Side-chain replacements in a minibinder against a Blautia argi HTH LytTR-type domain-containing protein

Target, the HTH LytTR-type domain-containing protein from Blautia argi: MKWIETYQRKTLISTINGKYISGTTMKEHIERLHNSGFVQVHSSYIVNLEYIRNITGNTITLRDGEIIPISKKRKREFLNTIEQFYNTKIVSL

Starting binder: QSVLEIIKILKKILKEFIRAGGGSKKSIKKLLKLIKKIIKKQKKSDDEIAKILIRQFDKAIKKYVKENA

Backbone model:
């Protein structure tokens, strides 16, 4: 699972195998995916931290080239979260 | 290259440095330069991921040096 976005009063789950419409709300997705390497970066977007390629300004580029906005109010917490995520991968020598 | 693959490569370099008995001030400085060079080859300088990786590997190397001094 690569990212989740709002779509026509539902959510759209983007995966390696395609895109799937879900009746699950963004709030329910956030609660279910808490501490699982997914982070809400915008009111309309939840992203998989493992799928992020670049972060420049208020924009995320994913490994497939998809471009996702970061809310200005969420950016600080998001950067702290992703730094801690990479820290766990690095310090386990 | 994904970010996790870059981390894996850099950790392998760090592990080889440790296995070789690295720890001199000069060799640590060379190691840090190499790590920064590899990251900057893959990422632009304004990429927050590049900044995070450089900071985290610098921190990891300093911790290793402190614990093995």
């Amino acid at each position: 699972m690569k990212w989740i976005e709002t779509y026509q009063r539902k959510t759209l789950i983007s995966t390696i195998n395609g895109k799937y419409i879900s009746g699950t709300t963004m709030k329910e997705h956030i609660e279910r995916l808490h501490n699982s390497g997914f982070v809400q970066v915008h009111s309309s977007y939840i992203v998989n931290l493992e799928y992020i390629r670049n972060i420049t300004g208020n924009t995320i580029t994913l490994r497939d080239g998809e471009i996702i906005p970061i809310s200005k109010k969420r950016k600080r917490e998001f950067l702290n979260t992703i730094e801690q995520f990479y820290n766990t991968k690095i310090v386990s020598l | 290259q994904s970010v996790l693959e870059i981390i894996k490569i850099l950790k392998k370099i760090l592990k080889e440095f440790i296995r070789a008995g690295g720890g001199s001030k000069k060799s640590i400085k060379k190691l840090l330069k190499l790590i920064k060079k590899i990251i900057k080859k893959q990422k632009k300088s304004d990429d927050e991921i590049a900044k995070i990786l450089i900071r985290q590997f610098d921190k990891a190397i300093k911790k290793y040096v402190k614990e093995n001094a």

Nothing here was measured, and all structures and outcomes are computed predictions.

The first variant put p.Ile7Ala, p.Lys11Asp, p.Asp46Phe and p.Phe57Leu into the starting binder, the initial template. Ile7 had packed against target Tyr86, Lys89 and Ile90, Lys11 had hydrogen-bonded to target Lys89 and Ser92, Asp46 had grazed the target, and Phe57 had touched target Ile90. Predicted binding was far weaker. No reliable pose emerged, perhaps because two contacting side chains on helix 1 were shortened together.

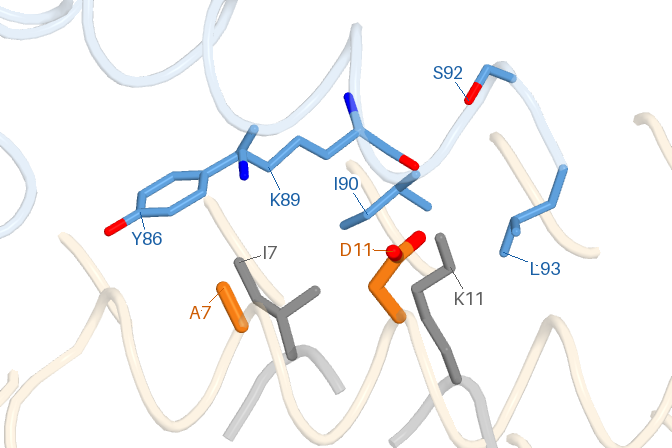
Binder p.Lys11Asp and p.Ile7Ala near target Tyr86, Lys89, Ile90 and Ser92, with old side chains gray, new ones orange and target residues blue. Throughout, dashed lines are the polar contacts of just the one model drawn; the text follows the consensus of the predictions, so the two can differ.

Next came p.Val3Asn, p.Leu4Tyr, p.Ile52Ala and p.Phe57Arg. Val3 and Leu4 had met target Tyr86, while Ile52 and Phe57 had met target Glu83 and Ile90, respectively. With these included, the binder was expected to fall far short of the template. Its placement was uncertain, and lost hydrophobic packing was a plausible cause.

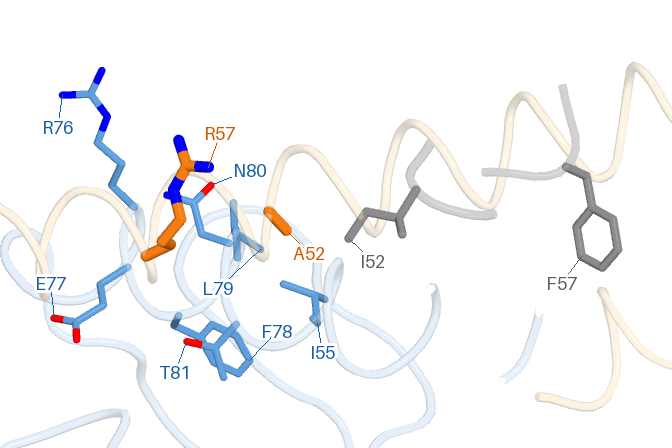
Binder p.Phe57Arg and p.Ile52Ala, overlaid on the earlier pose, with target Ile55 and Arg76 through Thr81.

Another variant combined p.Ile7Leu, p.Lys15Ser, p.Asp46Glu and p.Phe57Tyr. Ile7 and Phe57 had shared target Ile90, Lys15 had touched target Leu93, and Asp46 had been marginal. Predicted affinity was greatly diminished. The replacements were mostly conservative, and no dependable pose was available to explain the drop.

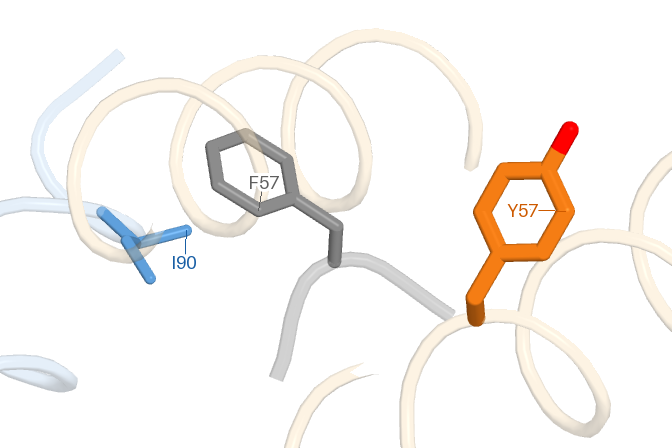
Binder p.Phe57Tyr, overlaid on the earlier pose, with target Ile90.

The replacements p.Ser2Asn, p.Val3Pro, p.Lys43Phe and p.Ile49Val followed. Ser2 had touched target Arg63, Val3 target Tyr86, and Ile49 target Asn54, Ile55 and Tyr86, while Lys43 had hydrogen-bonded to the target's Arg53 backbone. Modelled binding strength grew, and this variant became the template. Pro3 reached target Ile52 and Arg53 as well as Tyr86, Phe43 packed on target Asn54, and Asn2 and Val49 kept the old contacts. Binder Gln1, Leu4 and Ile52 also gained packing. Proline suits the start of a helix and may have helped seat this end, though no replacement was isolated.

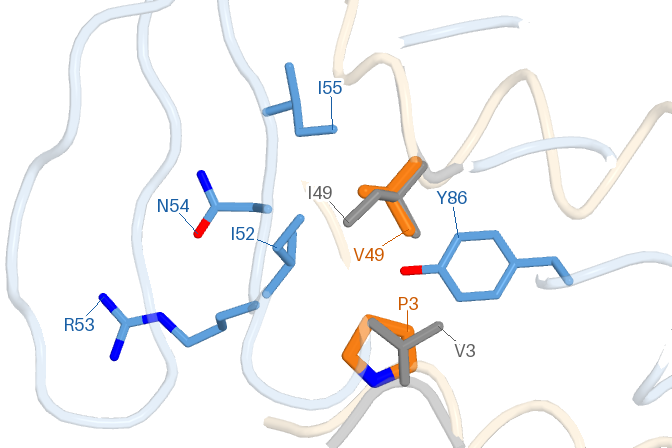
Binder p.Ile49Val and p.Val3Pro with target Ile52 through Ile55 and Tyr86.

That template received p.Asp46Asn, p.Val49Ile, p.Leu53Asp and p.Gln56Glu. Asp46 had brushed target Ile55, Val49 and Leu53 had packed on target Tyr86, and Gln56 had hydrogen-bonded to target Glu83 and Asn87. Against the template, the variant lost heavily on predicted affinity. It had no trustworthy pose. Ile49 had been tolerated originally, so the likelier problems were acids placed beside an aromatic ring and another acid.

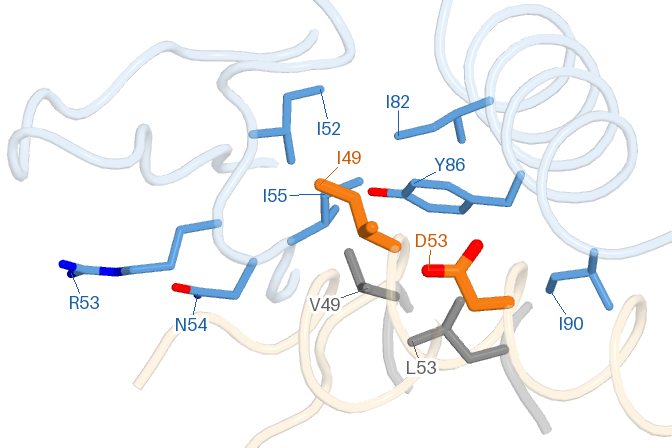
Binder p.Val49Ile and p.Leu53Asp, overlaid on the earlier pose, with target Asn54, Ile55, Tyr86 and Ile90.

Then came p.Phe43Leu, p.Glu48His, p.Arg55His and p.Ala60Ile. In order, the old residues had contacted target Asn54, Ile55 and Leu79, Glu83 (by a salt bridge), and Leu93. The computed outcome was a decline in binding. His48 preserved the old contacts and Ile60 found target Ile90, but Leu43 and His55 hardly reached the target. Losing the salt bridge and the Phe43 packing may have contributed.

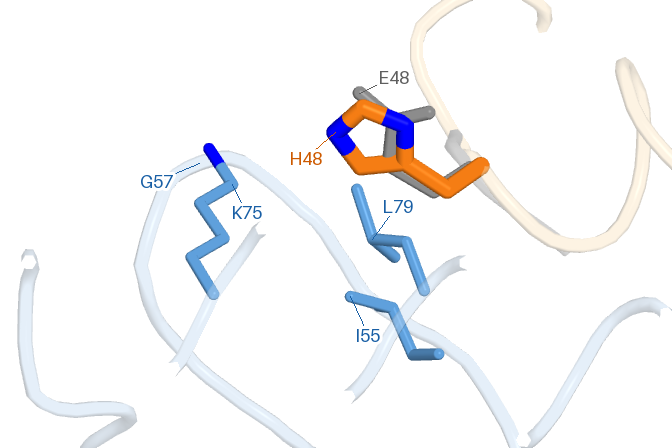
Binder p.Glu48His with target Ile55, Gly57, Lys75 and Leu79.

The next set was p.Lys15Arg, p.Ser45Pro, p.Asp46Gly and p.Gln56Arg. Lys15, Ser45 and Asp46 had made little or no contact, whereas Gln56 had bonded to target Glu83 and Asn87. This variant was predicted to bind more strongly and became the template. Arg56 formed a salt bridge with target Glu83 and packed on target Asn87 and Ile90. The other three made no lasting contact, but binder Asp47 gained hydrogen bonds to target Asn54 and Thr56. Both charge pairing and a reshaped loop could have helped.

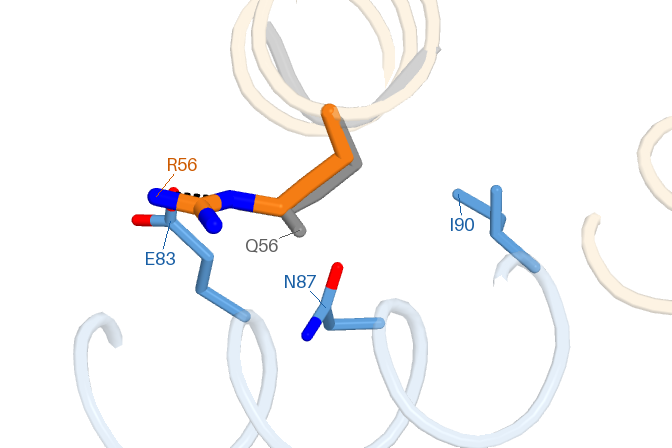
Binder p.Gln56Arg with target Glu83, Asn87 and Ile90.

Onto this went p.Gln1Trp, p.Ile7Trp, p.Arg15Val and p.Ile52Tyr. Gln1 had touched target Arg53, Ile7 and Ile52 had both met target Tyr86, and Arg15 had been free. With these present, the binder was expected to underperform the template badly. No convincing pose formed, possibly because large rings crowded the packing.

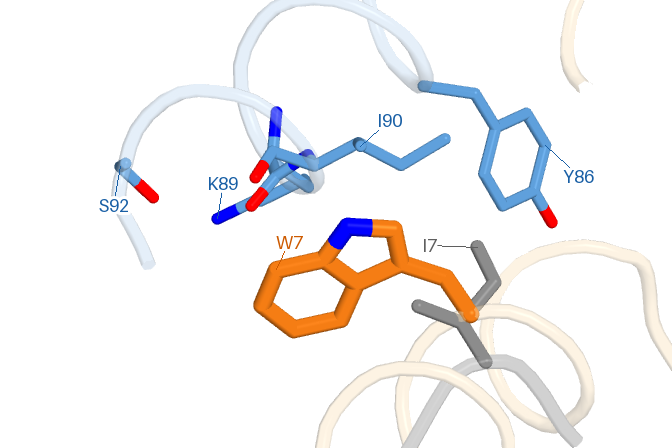
Binder p.Ile7Trp with target Tyr86, Lys89, Ile90 and Ser92.

Another variant carried p.Gln1Glu, p.Lys11Ile, p.Glu48Leu and p.Arg56His. Gln1 had touched target Arg53, Lys11 had bonded to the target's Lys89 and Ser92 backbone, Glu48 had held target Ile55, and Arg56 had paired with target Glu83. Modelled affinity fell sharply. Glu1 gained a salt bridge to target Arg53 and Leu48 kept the old contacts, but Ile11 lost the hydrogen bonds and His56 the salt bridge. Those losses probably outweighed the gain.

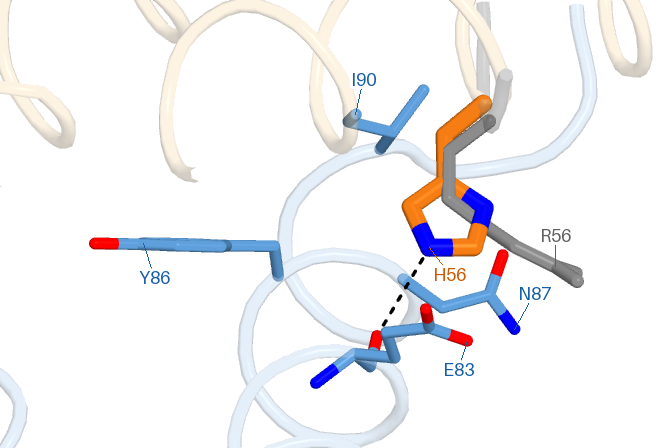
Binder p.Arg56His with target Glu83, Tyr86, Asn87 and Ile90.

Next were p.Gln1Lys, p.Leu4Gln, p.Glu48Tyr and p.Arg56Lys. Gln1 had met target Arg53, Leu4 target Glu50, Phe85 and Tyr86, Glu48 target Ile55 and Leu79, and Arg56 target Glu83. Predicted binding strength shrank greatly. Tyr48 added a hydrogen bond to target Lys75 and Lys56 kept the salt bridge, but Lys1 only grazed the target and Gln4 left both aromatic rings. Position 4 seemed to need a nonpolar side chain.

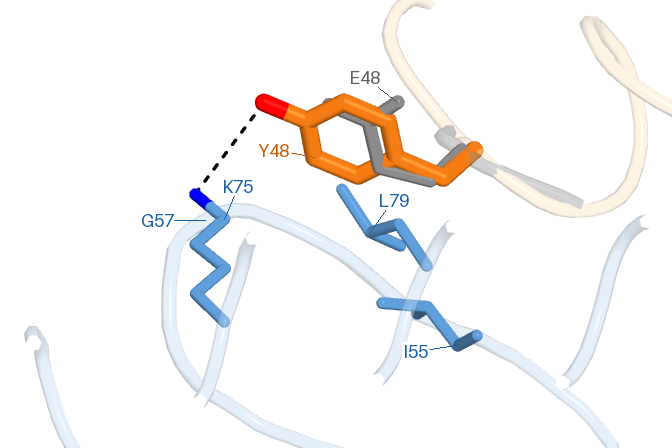
Binder p.Glu48Tyr with target Ile55, Gly57, Lys75 and Leu79.

The template then took p.Pro3Val, p.Lys11Leu, p.Asp47Ser and p.Val49Gln. Pro3 and Val49 had packed on target Tyr86 and the strand around target Arg53 and Asn54, while Lys11 and Asp47 had supplied hydrogen bonds. The variant lost to the template by a wide margin on computed affinity. The pose shifted, Val3 kept only target Tyr86, and Leu11 and Ser47 made no hydrogen bonds. Gln49 bonded to the target's Arg53 and Ile55 backbone, apparently without compensating.

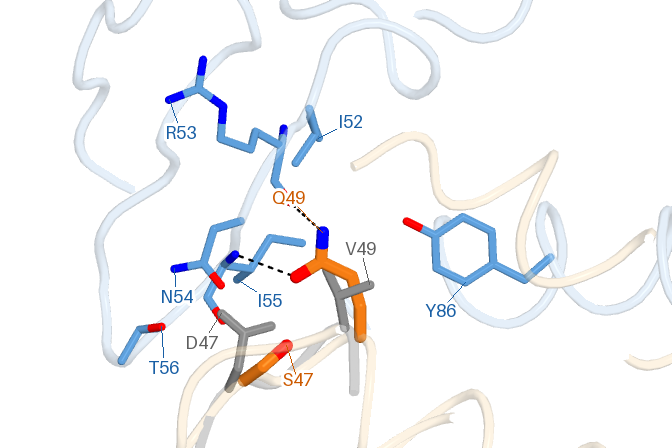
Binder p.Val49Gln and p.Asp47Ser with target Ile52 through Thr56 and Tyr86.

Then came p.Pro3Gln, p.Leu4Arg, p.Phe43Asn and p.Arg56Gln. Pro3 and Leu4 had shared target Tyr86, Phe43 had touched target Asn54, and Arg56 had paired with target Glu83. The predicted outcome was a steep decline in binding. Gln3 traded packing for a backbone hydrogen bond, Arg4 sat near the like-charged target Arg63, Asn43 lost contact, and Gln56 made hydrogen bonds instead of a salt bridge. Repulsion and lost packing were the likely causes.

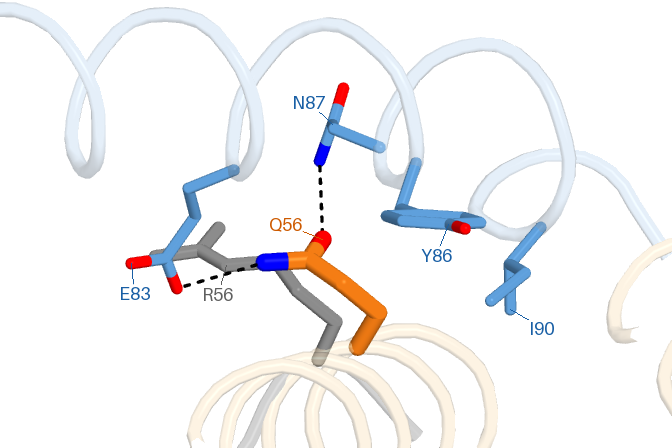
Binder p.Arg56Gln with target Glu83, Tyr86, Asn87 and Ile90.

Another set was p.Pro3Trp, p.Leu4Ile, p.Arg15Lys and p.Ile52Phe. Arg15 had made no stable contact, and the other three had surrounded target Tyr86. This variant was predicted to bind much less strongly. Its pose was unresolved, so crowding by the new rings was only a guess.

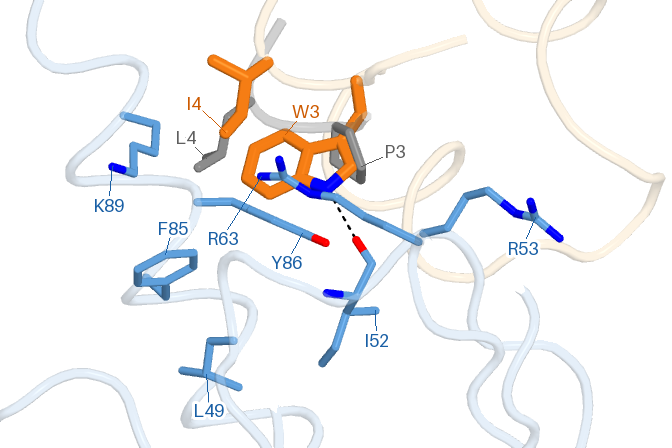
Binder p.Pro3Trp and p.Leu4Ile with target Ile52, Arg53, Phe85 and Tyr86.

The replacements p.Phe43Leu, p.Glu48Ser, p.Ile52Asn and p.Phe57Trp followed. The old residues had packed, respectively, on target Asn54, Leu79, Tyr86 and Ile90. With these included, the binder was expected to trail the template by far. It could not be placed reliably, perhaps because small polar residues weakened the packing of helix 3.

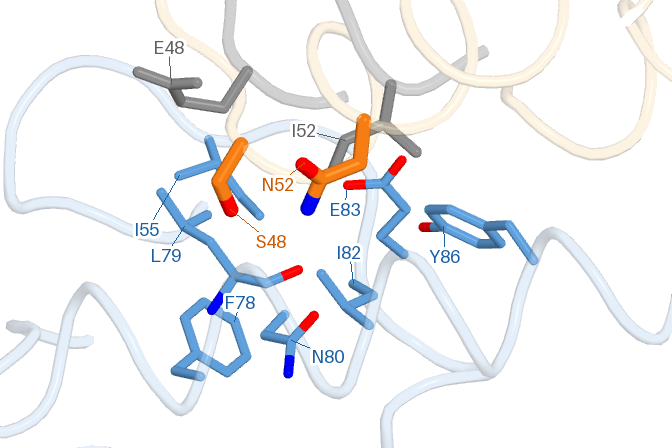
Binder p.Ile52Asn and p.Glu48Ser, overlaid on the earlier pose, with target Ile55, Leu79, Glu83 and Tyr86.

Next came p.Arg15Ile, p.Phe43Leu, p.Leu53Phe and p.Arg55Leu. Arg15 had been free, Phe43 and Leu53 had touched target Asn54 and Tyr86, and Arg55 had paired with target Glu83. Computed affinity was much reduced. No firm pose resulted, though leucine could not have kept the salt bridge.

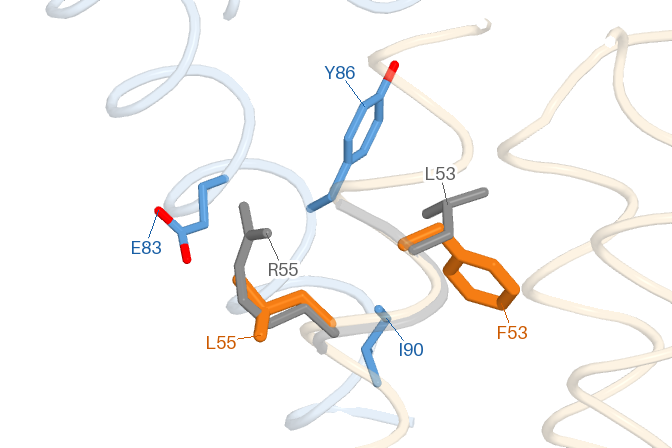
Binder p.Leu53Phe and p.Arg55Leu with target Glu83, Tyr86 and Ile90.

Another variant held p.Leu4Met, p.Phe43Tyr, p.Asp47Pro and p.Glu48Gln. Leu4 had packed on target Glu50, Phe85 and Tyr86, Phe43 on target Asn54, and Asp47 and Glu48 had bonded to the target's Ile55 backbone. Modelled binding strength dropped steeply. Met4 kept its packing and added target Lys89, but Tyr43 lost contact, Pro47 lost its hydrogen bonds, and Gln48 bonded to target Gly57 and Lys75 instead. Disrupted pairing with the target strand was probably responsible.

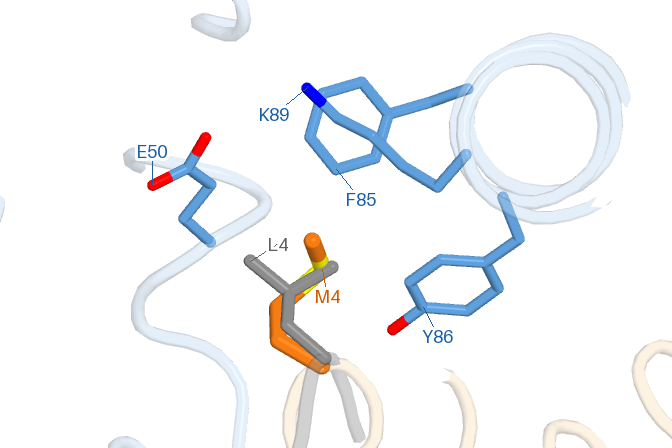
Binder p.Leu4Met with target Glu50, Phe85, Tyr86 and Lys89.

The template also received p.Pro3Arg, p.Lys11Glu, p.Glu48Gln and p.Leu53Glu. Pro3 and Leu53 had packed on target Tyr86, while Lys11 and Glu48 had bonded to the target's backbone. The variant lost heavily on predicted affinity. No credible pose appeared, plausibly because charges replaced nonpolar contacts and Glu11 could not donate lysine's hydrogen bonds.

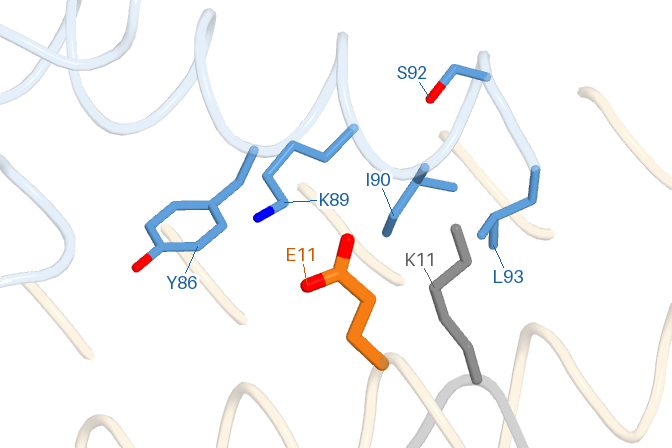
Binder p.Lys11Glu with target Tyr86, Lys89, Ile90 and Ser92.

The best design carried p.Ser2Asn, p.Val3Pro, p.Lys15Arg, p.Lys43Phe, p.Ser45Pro, p.Asp46Gly, p.Ile49Val and p.Gln56Arg. It had a confidently modelled interface and was predicted to bind far better than the start.

Final binder: QNPLEIIKILKKILREFIRAGGGSKKSIKKLLKLIKKIIKKQFKPGDEVAKILIRRFDKAIKKYVKENA

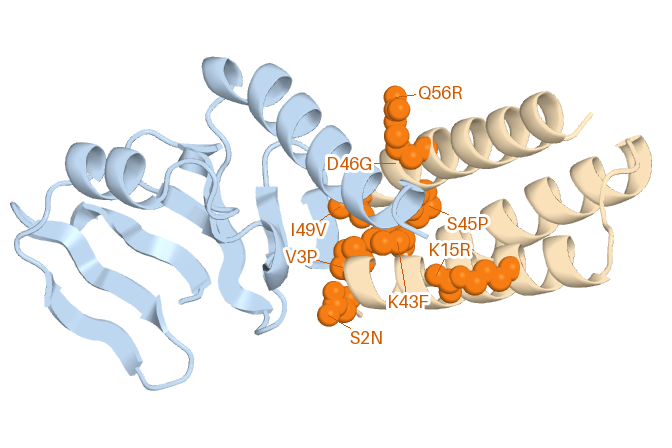
The final complex, with the target pale blue, the binder pale orange and side chains differing from the start as orange spheres.

Replacements always came in groups, so the preferences at single positions were inferred. The predictions favored nonpolar side chains around target Tyr86 and Ile90, supplied by binder Pro3, Leu4, Ile7, Val49, Ile52, Leu53 and Phe57. They also favored Lys11 donating hydrogen bonds to the target backbone, and Arg55 and Arg56 facing target Glu83. Along the target strand from Asn54 to Thr56, they favored Phe43 for packing, Asp47 for hydrogen bonds and an intact backbone pairing at binder position 48. They disfavored charges, polar groups or added bulk around target Tyr86, a positive charge near target Arg63, and giving up the hydrogen bonds of binder Lys11 or Asp47.